The target is a RidA family protein from an unclassified Streptomyces, and the binder is a 78-residue minibinder.

Target sequence: MTEKITRINPGELHATPGYHHVTVVESGRTAHLAGQCPLDRNGGLVGAGSFEEQTDQVAANALTALAAVGAGPHHVVRSVIYVRSDDREALATVWTRLTTSALSPAFTTASTLLGVAQLGFPGQLVEVDLTATLPD

Starting design: NPLSEGMTPEELIFAMSDDEMAEFLEAWFSPELAEEFRRRSKGGKYSKKIRQAVAKRVPASVAPAIRAFIEAVRRRAQ

Co-folded model of the target and the binder:
């Protein structure tokens, strides 16, 4: 039986710090999450001025969104991480925080980490966009 | 086991049936751990050991996500 999710790092490409260059999904329904923002249930910003606190709230929100369809971090097959900064240190802080959190398995498949000039909510520093494949 | 308001991550983890726990392990940890859990949980001692270990690793902040997961799994089973 072919594995449902296959992670591939070709030898011709650089070594990666936990993610994989290619992720193949054999079957199943796909859940596309809206980008998760560091907002509480009432839409208030959590962790103003703090990359780490905002990352923690984004991770918690992402886990909740996945859970709403019976999925978890291991069902994630694609992630995009947006950080409002032109400083690579901020990107590394967010990456490290995510990859040591309960959401960490989500970042073992195809992943992209970007610094961006702005995000959509006032004071927002972090956004995480996930795609998951659902269990049958 | 029914869910009550305000349950901690540990309480939520222990409220799951072995089948629900296996789905949780697959979703949050790995398919390999879930498969091992399904094979070994019949005696009860292994199931308790794994639930205790998992409870130590999840922060209190994810209790809403664990609750939502259990509710979604139970809803699918209906």
């Amino acid at each position: 039986m072919t594995e449902k999710i296959t992670r591939i790092n070709p030898g011709e490409l650089h070594a990666t710090p936990g993610y994989h260059h290619v992720t193949v999904v054999e079957s199943g329904r796909t859940a596309h999450l809206a980008g998760q923002c560091p907002l509480d249930r009432n839409g208030g910003l959590v962790g103003a001025g703090s990359f780490e606190e905002q990352t923690d709230q984004v991770a918690a929100n992402a886990l909740t969104a996945l859970a709403a369809v019976g999925a978890g971090p291991h069902h994630v097959v694609r992630s995009v991480i947006y950080v409002r900064s032109d400083d690579r240190e901020a990107l590394a802080t967010v990456w490290t925080r995510l990859t040591t959190s309960a959401l960490s398995p989500a970042f073992t498949t195809a992943s992209t980490l970007l610094g961006v000039a702005q995000l959509g909510f006032p004071g927002q520093l972090v956004e995480v966009d996930l795609t998951a494949t659902l269990p049958d | 086991n029914p869910l009550s308001e305000g349950m901690t991550p540990e309480e939520l983890i222990f409220a799951m049936s072995d089948d629900e726990m296996a789905e949780f392990l697959e979703a949050w940890f790995s398919p390999e751990l879930a498969e091992e859990f399904r094979r070994r949980s019949k005696g009860g001692k292994y199931s308790k050991k794994i639930r205790q270990a998992v409870a130590k690793r999840v922060p209190a902040s994810v209790a809403p996500a664990i609750r939502a997961f259990i509710e979604a799994v139970r809803r699918r089973a209906q």

Every structure and outcome here is a computer prediction, with nothing measured in an assay.

The starting design sits against a target helix and the turn that follows it. On binder helix 5, V62 touches target L63, A65 touches L63 and T64, A68 meets A67, and F69 covers A67, G70 and A71. From helix 2, binder W28 rests on target L63 and P73. The backbones of binder A27 and F29 hydrogen-bond to target H74, and binder E32 lies near the like-charged target E3. Each round makes replacements in the binder's parent sequence, the best design so far.

What happens when A27R puts arginine into helix 2?

Result: Predicted affinity falls sharply. A27 shares a backbone-to-backbone hydrogen bond with target H74, but with arginine the model cannot place the binder reliably. Such a close approach may leave no room for a long side chain.

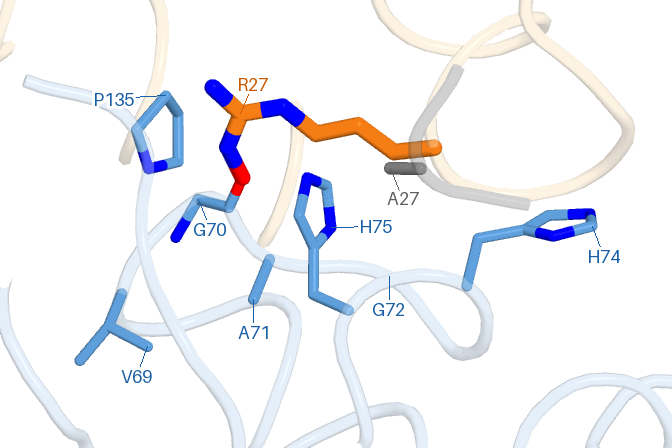
A27R near target V69 to G72, H74, H75 and P135, with the old side chain gray, the new one orange and target residues blue. The close-ups each come from a single predicted structure, whose polar contacts are dashed; the description keeps to bonds found in a majority of the models.

How does F29M, in the following loop, compare?

Result: It ranks about level with the parent sequence, which stays. Methionine keeps the hydrogen bond to target H74, a backbone contact that needs no aromatic ring.

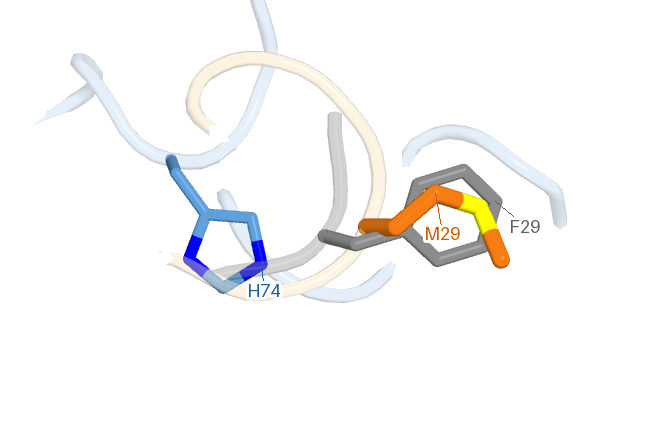
F29M beside target H74.

What comes of pairing A27V with R75W?

Result: The pair ranks far lower, and no dependable binding pose emerges. Branched valine may crowd the backbone contact with target H74. Binder R75, in helix 5, only grazes target A68 in the parent sequence, but tryptophan's share of the loss is unknown.

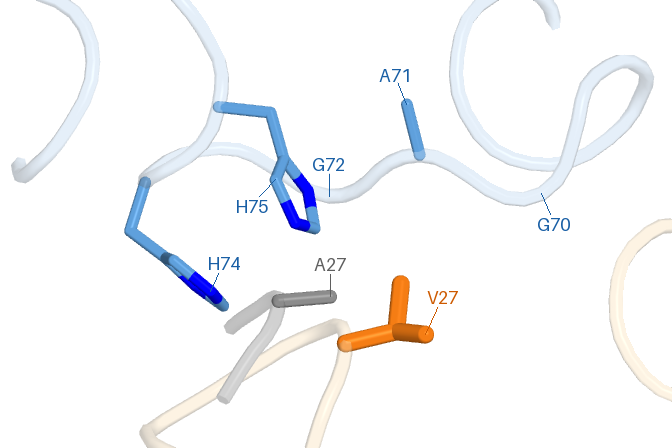
A27V with target G70, A71, G72, H74 and H75.

And A27E together with A68S?

Result: This is a much poorer predicted binder, with an uncertain placement. Glutamate adds length and charge next to target H74, while serine puts a polar group where alanine touches target A67. Either could contribute.

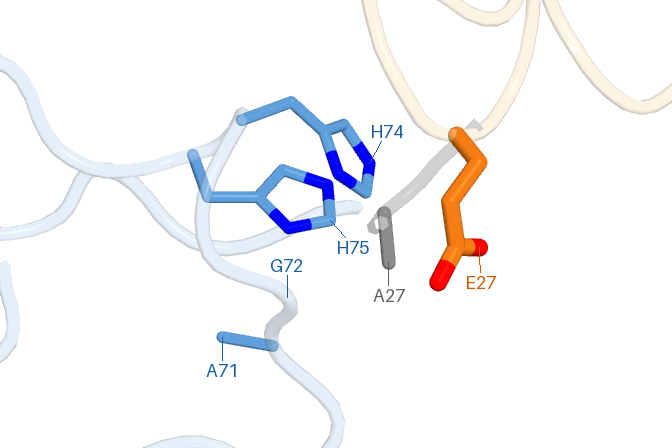
A27E with target A71, G72, H74 and H75.

How do A27F and F29L fare together?

Result: The modelled interaction gets far weaker and has no settled geometry. Both original residues bond to target H74 through the backbone. Since position 29 accepts methionine, the ring at 27 is the likelier cause, though this round cannot separate them.

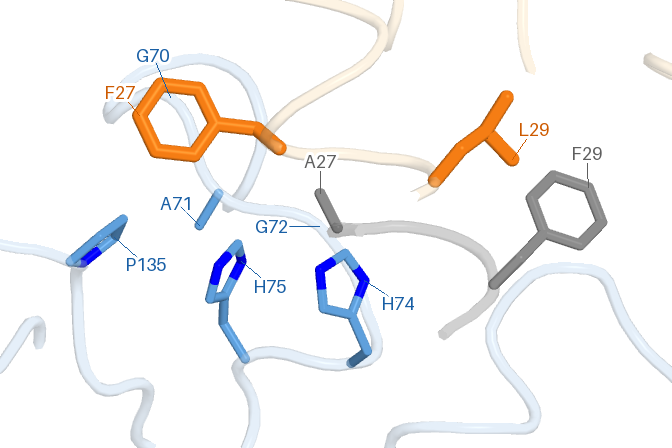
A27F and F29L with target G70, A71, G72, H74, H75 and P135.

What does A27H do alone?

Result: Predicted affinity is far lower. Histidine offers hydrogen-bonding groups, yet the pose that holds alanine against target H74 gives way to an uncertain one, again suggesting limited space.

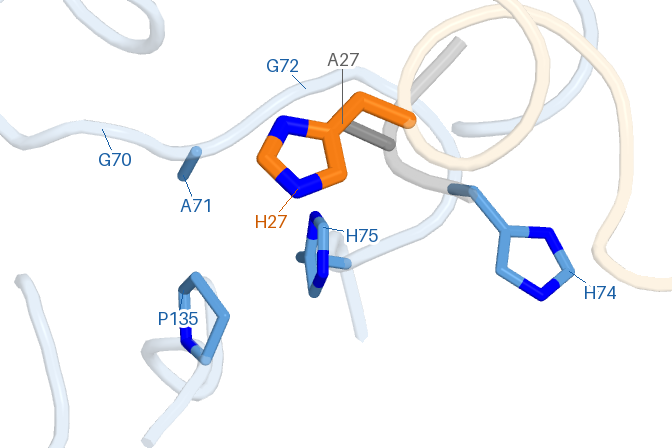
A27H with target G70, A71, G72, H74, H75 and P135.

What about the flexible lysine of A27K?

Result: It also ranks far lower, with no trustworthy pose. Every residue tried at 27 is larger than alanine, so crowding near target H74 fits the outcomes better than any particular charge. The starting design remains the parent sequence.

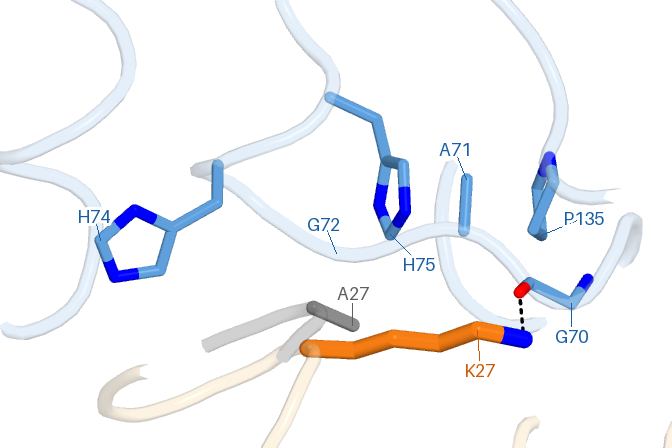
A27K with target G70, A71, G72, H74, H75 and P135.

How does A72E, on helix 5, affect the design?

Result: Predicted affinity is essentially unchanged, and the replacement is not kept. Alanine brushes target A67 to G70, whereas glutamate lies against A68, V69 and G70. These residues offer no positive charge to pair with, which may be why the added contact brings no gain.

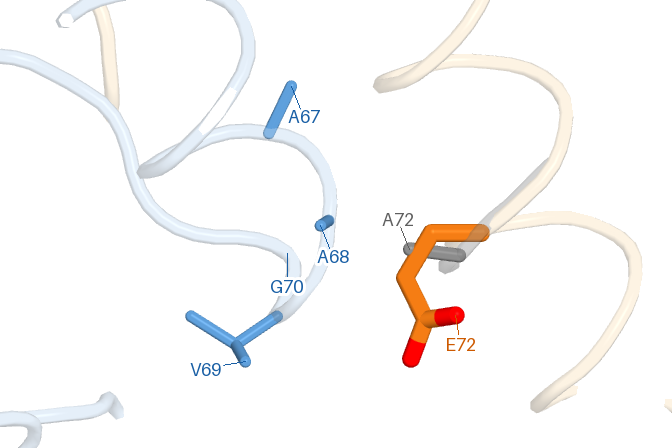
A72E with target A67, A68, V69 and G70.

What follows from V58F, in the loop before helix 5?

Result: Predicted affinity rises, and this becomes the parent sequence. Valine has no consistent target contact, but phenylalanine reaches target A102, plausibly burying more nonpolar surface. Elsewhere, binder E26 gains a hydrogen bond to target H75.

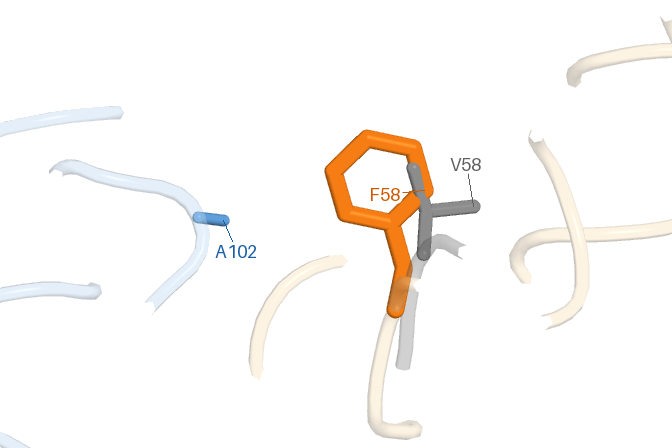
V58F beside target A102.

What is the effect of S30L, in the loop after helix 2?

Result: The design ranks lower and is set aside. Leucine, like serine, only skims target H74. Binder F29 regains its backbone bond to H74, but binder E26 loses its bond to target H75, so the loop may shift without finding leucine a partner.

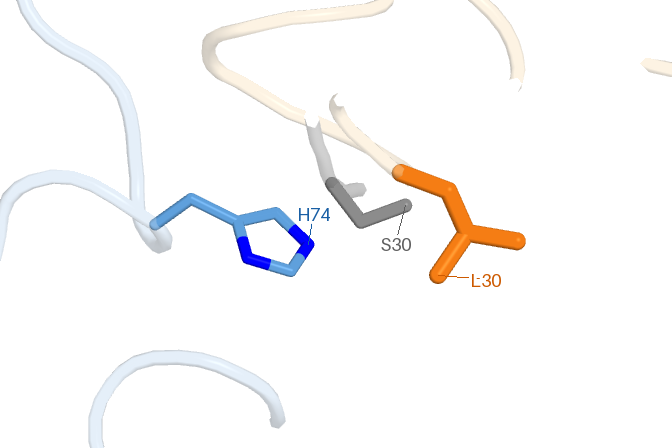
S30L beside target H74.

How does helix 5 respond to F69M?

Result: The modelled interaction gets much weaker. Methionine still touches target A67 and G70 but misses A71, and binder E26 loses its bond to target H75. A flat, rigid ring probably covers these small residues better than a flexible chain.

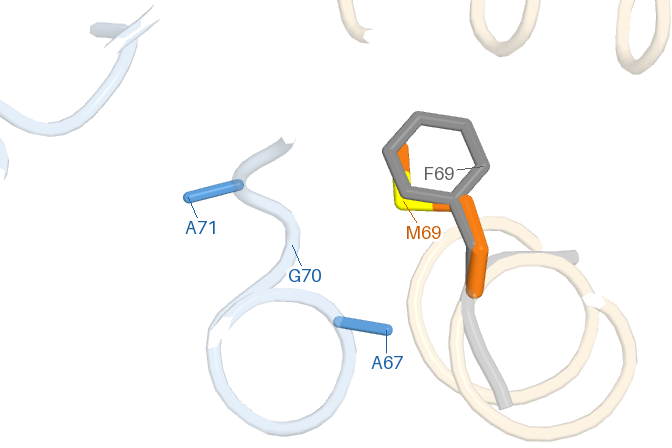
F69M with target A67, G70 and A71.

What if W28I accompanies F69M?

Result: Predicted affinity is far below that of the parent sequence, and the binder has no reliable placement. The pair removes the rings covering target L63 and P73 and target A67, G70 and A71. F69M is already costly alone, though it keeps a pose, which suggests that tryptophan helps seat the binder.

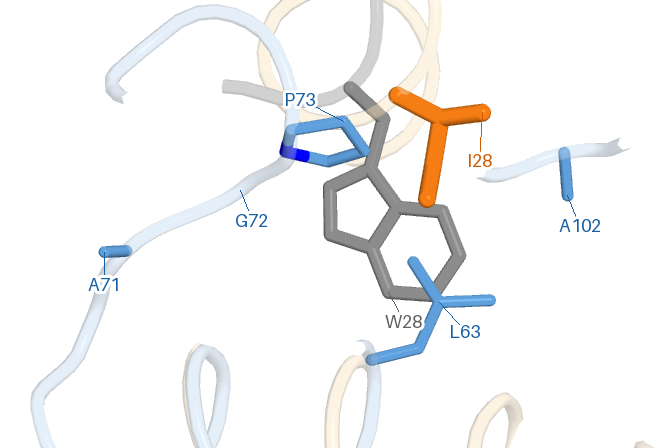
W28I with target L63, A71, G72, P73 and A102.

Where does A65D, on helix 5, leave the design?

Result: It is a far poorer predicted binder. Alanine fits against target L63 and T64, while aspartate yields no credible pose. Burying a larger, charged group between the helices is probably expensive.

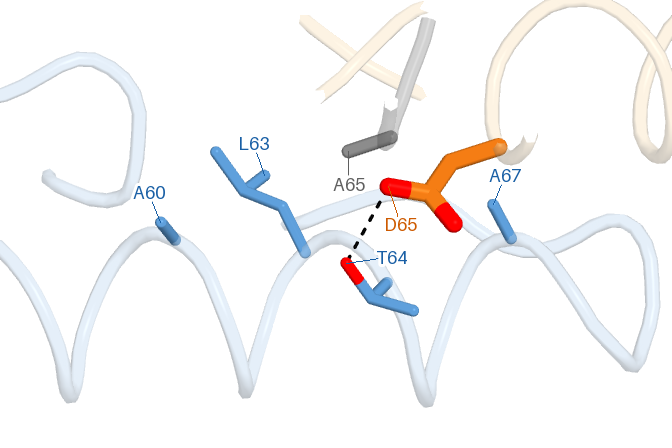
A65D with target A60, L63, T64 and A67.

What does E5D do in the binder's first loop?

Result: The ranking barely moves, so E5 stays. Neither acid holds a lasting target contact in this comparison, consistent with a shorter side chain making little difference.

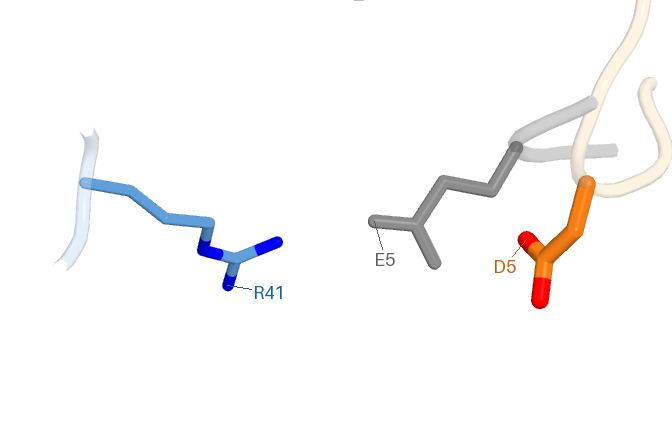
E5D near target R41.

How does S61L, early in helix 5, perform?

Result: The modelled interaction gets stronger, and the replacement joins F58 in the parent sequence. Serine hardly reaches target A60, whereas leucine lies against D56, Q57 and A60. It likely extends the helix-to-helix packing, using the carbon portions of the polar residues.

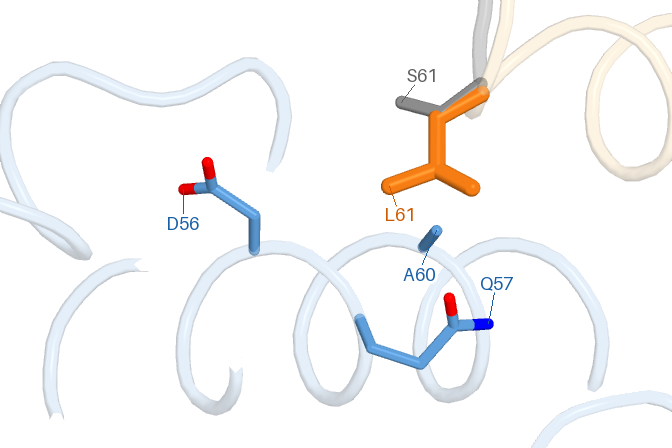
S61L with target D56, Q57 and A60.

What happens when S30L is combined with L33E?

Result: This is a better predicted binder, and both replacements are carried forward. Where serine skims target H74, leucine now settles on target P105 and T108. Binder E26 adds hydrogen bonds to H74, including a backbone one, and binder V62 gains contact with target A60.

Position 33, in helix 3, has no steady target contact as either residue. S30L alone ranks lower on the earlier parent sequence, so E33 or the newly present L61 may help the loop sit differently. Neither replacement in the pair can take sole credit.

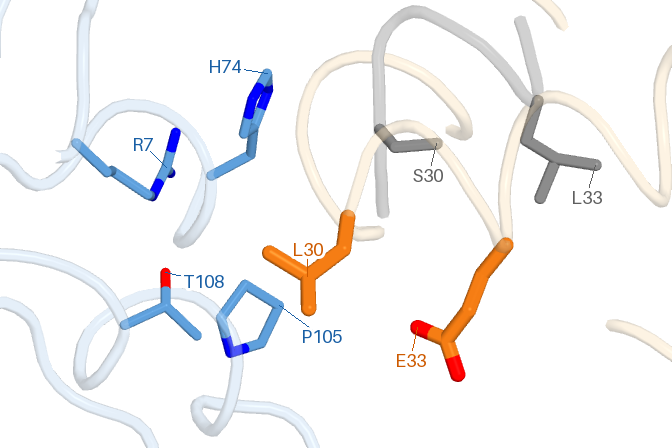
S30L and L33E with target R7, H74, P105 and T108.

How do F58W and A68L work out together?

Result: Predicted affinity falls, and neither is kept. Tryptophan touches target A102 as phenylalanine does, and leucine turns a faint contact with target A67 into packing against A67 and A68. However, binder E26 loses a hydrogen bond to target H74, and binder V62 leaves target A60. Added bulk at either position may nudge the binder out of place.

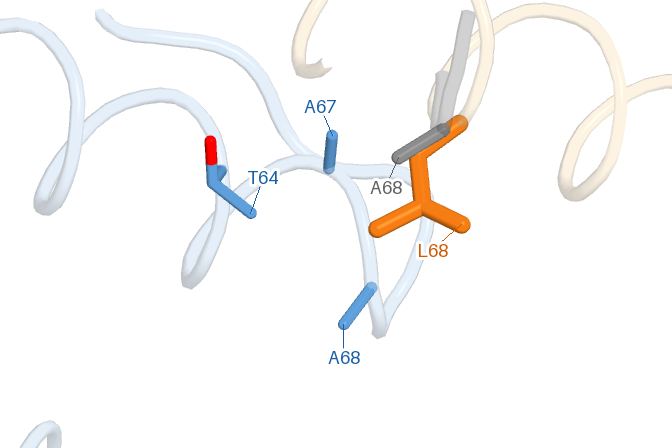
A68L with target T64, A67 and A68.

What does E26P do to helix 2?

Result: It ranks lower than the parent sequence. Glutamate hydrogen-bonds to target H74 and H75, with a backbone bond to H74 as well, while proline scarcely touches H74. Proline has no polar side chain and may also distort the helix.

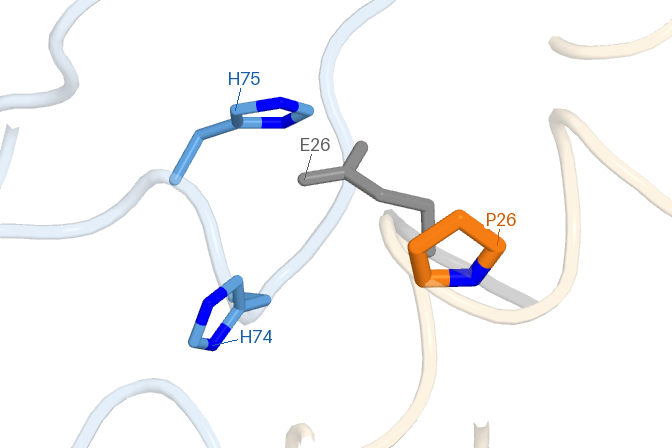
E26P with target H74 and H75.

The best design overall carries S30L, L33E, V58F and S61L. It ranks far higher than the starting design, and its interface is predicted with confidence.

Final design: NPLSEGMTPEELIFAMSDDEMAEFLEAWFLPEEAEEFRRRSKGGKYSKKIRQAVAKRFPALVAPAIRAFIEAVRRRAQ

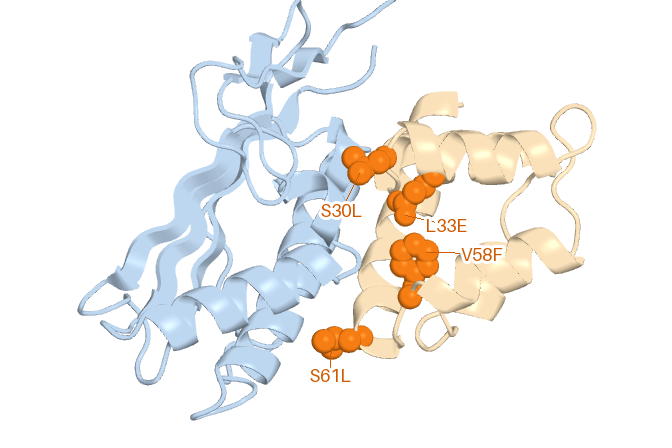
The final complex, with the target pale blue, the binder pale orange and side chains that differ from the start as orange spheres.

For this target, the predictions favor a close nonpolar fit along the helix from D56 to A68 and the turn beyond. Binder L61 covers target D56, Q57 and A60, binder V62 meets A60 and L63, and a small, uncharged A65 fits against L63 and T64. Aromatic rings suit binder positions 69 (over target A67, G70 and A71) and 58 (against A102), and probably 28 (over L63 and P73).

At target H74 and H75, the model prefers hydrogen bonds from binder E26 and the backbone of a small A27, with binder P31 resting on H74. Binder L30 reaches target P105 and T108, but is favored only in the design that also has E33 and L61. Binder E5 forms a salt bridge with target R41 in the final model, though its value is not established.

The predictions argue against larger residues at binder position 27, aspartate at 65, methionine at 69, proline at 26, and enlarging 58 and 68 together. Extra contact appears to help most when it leaves the existing packing and hydrogen bonds in place.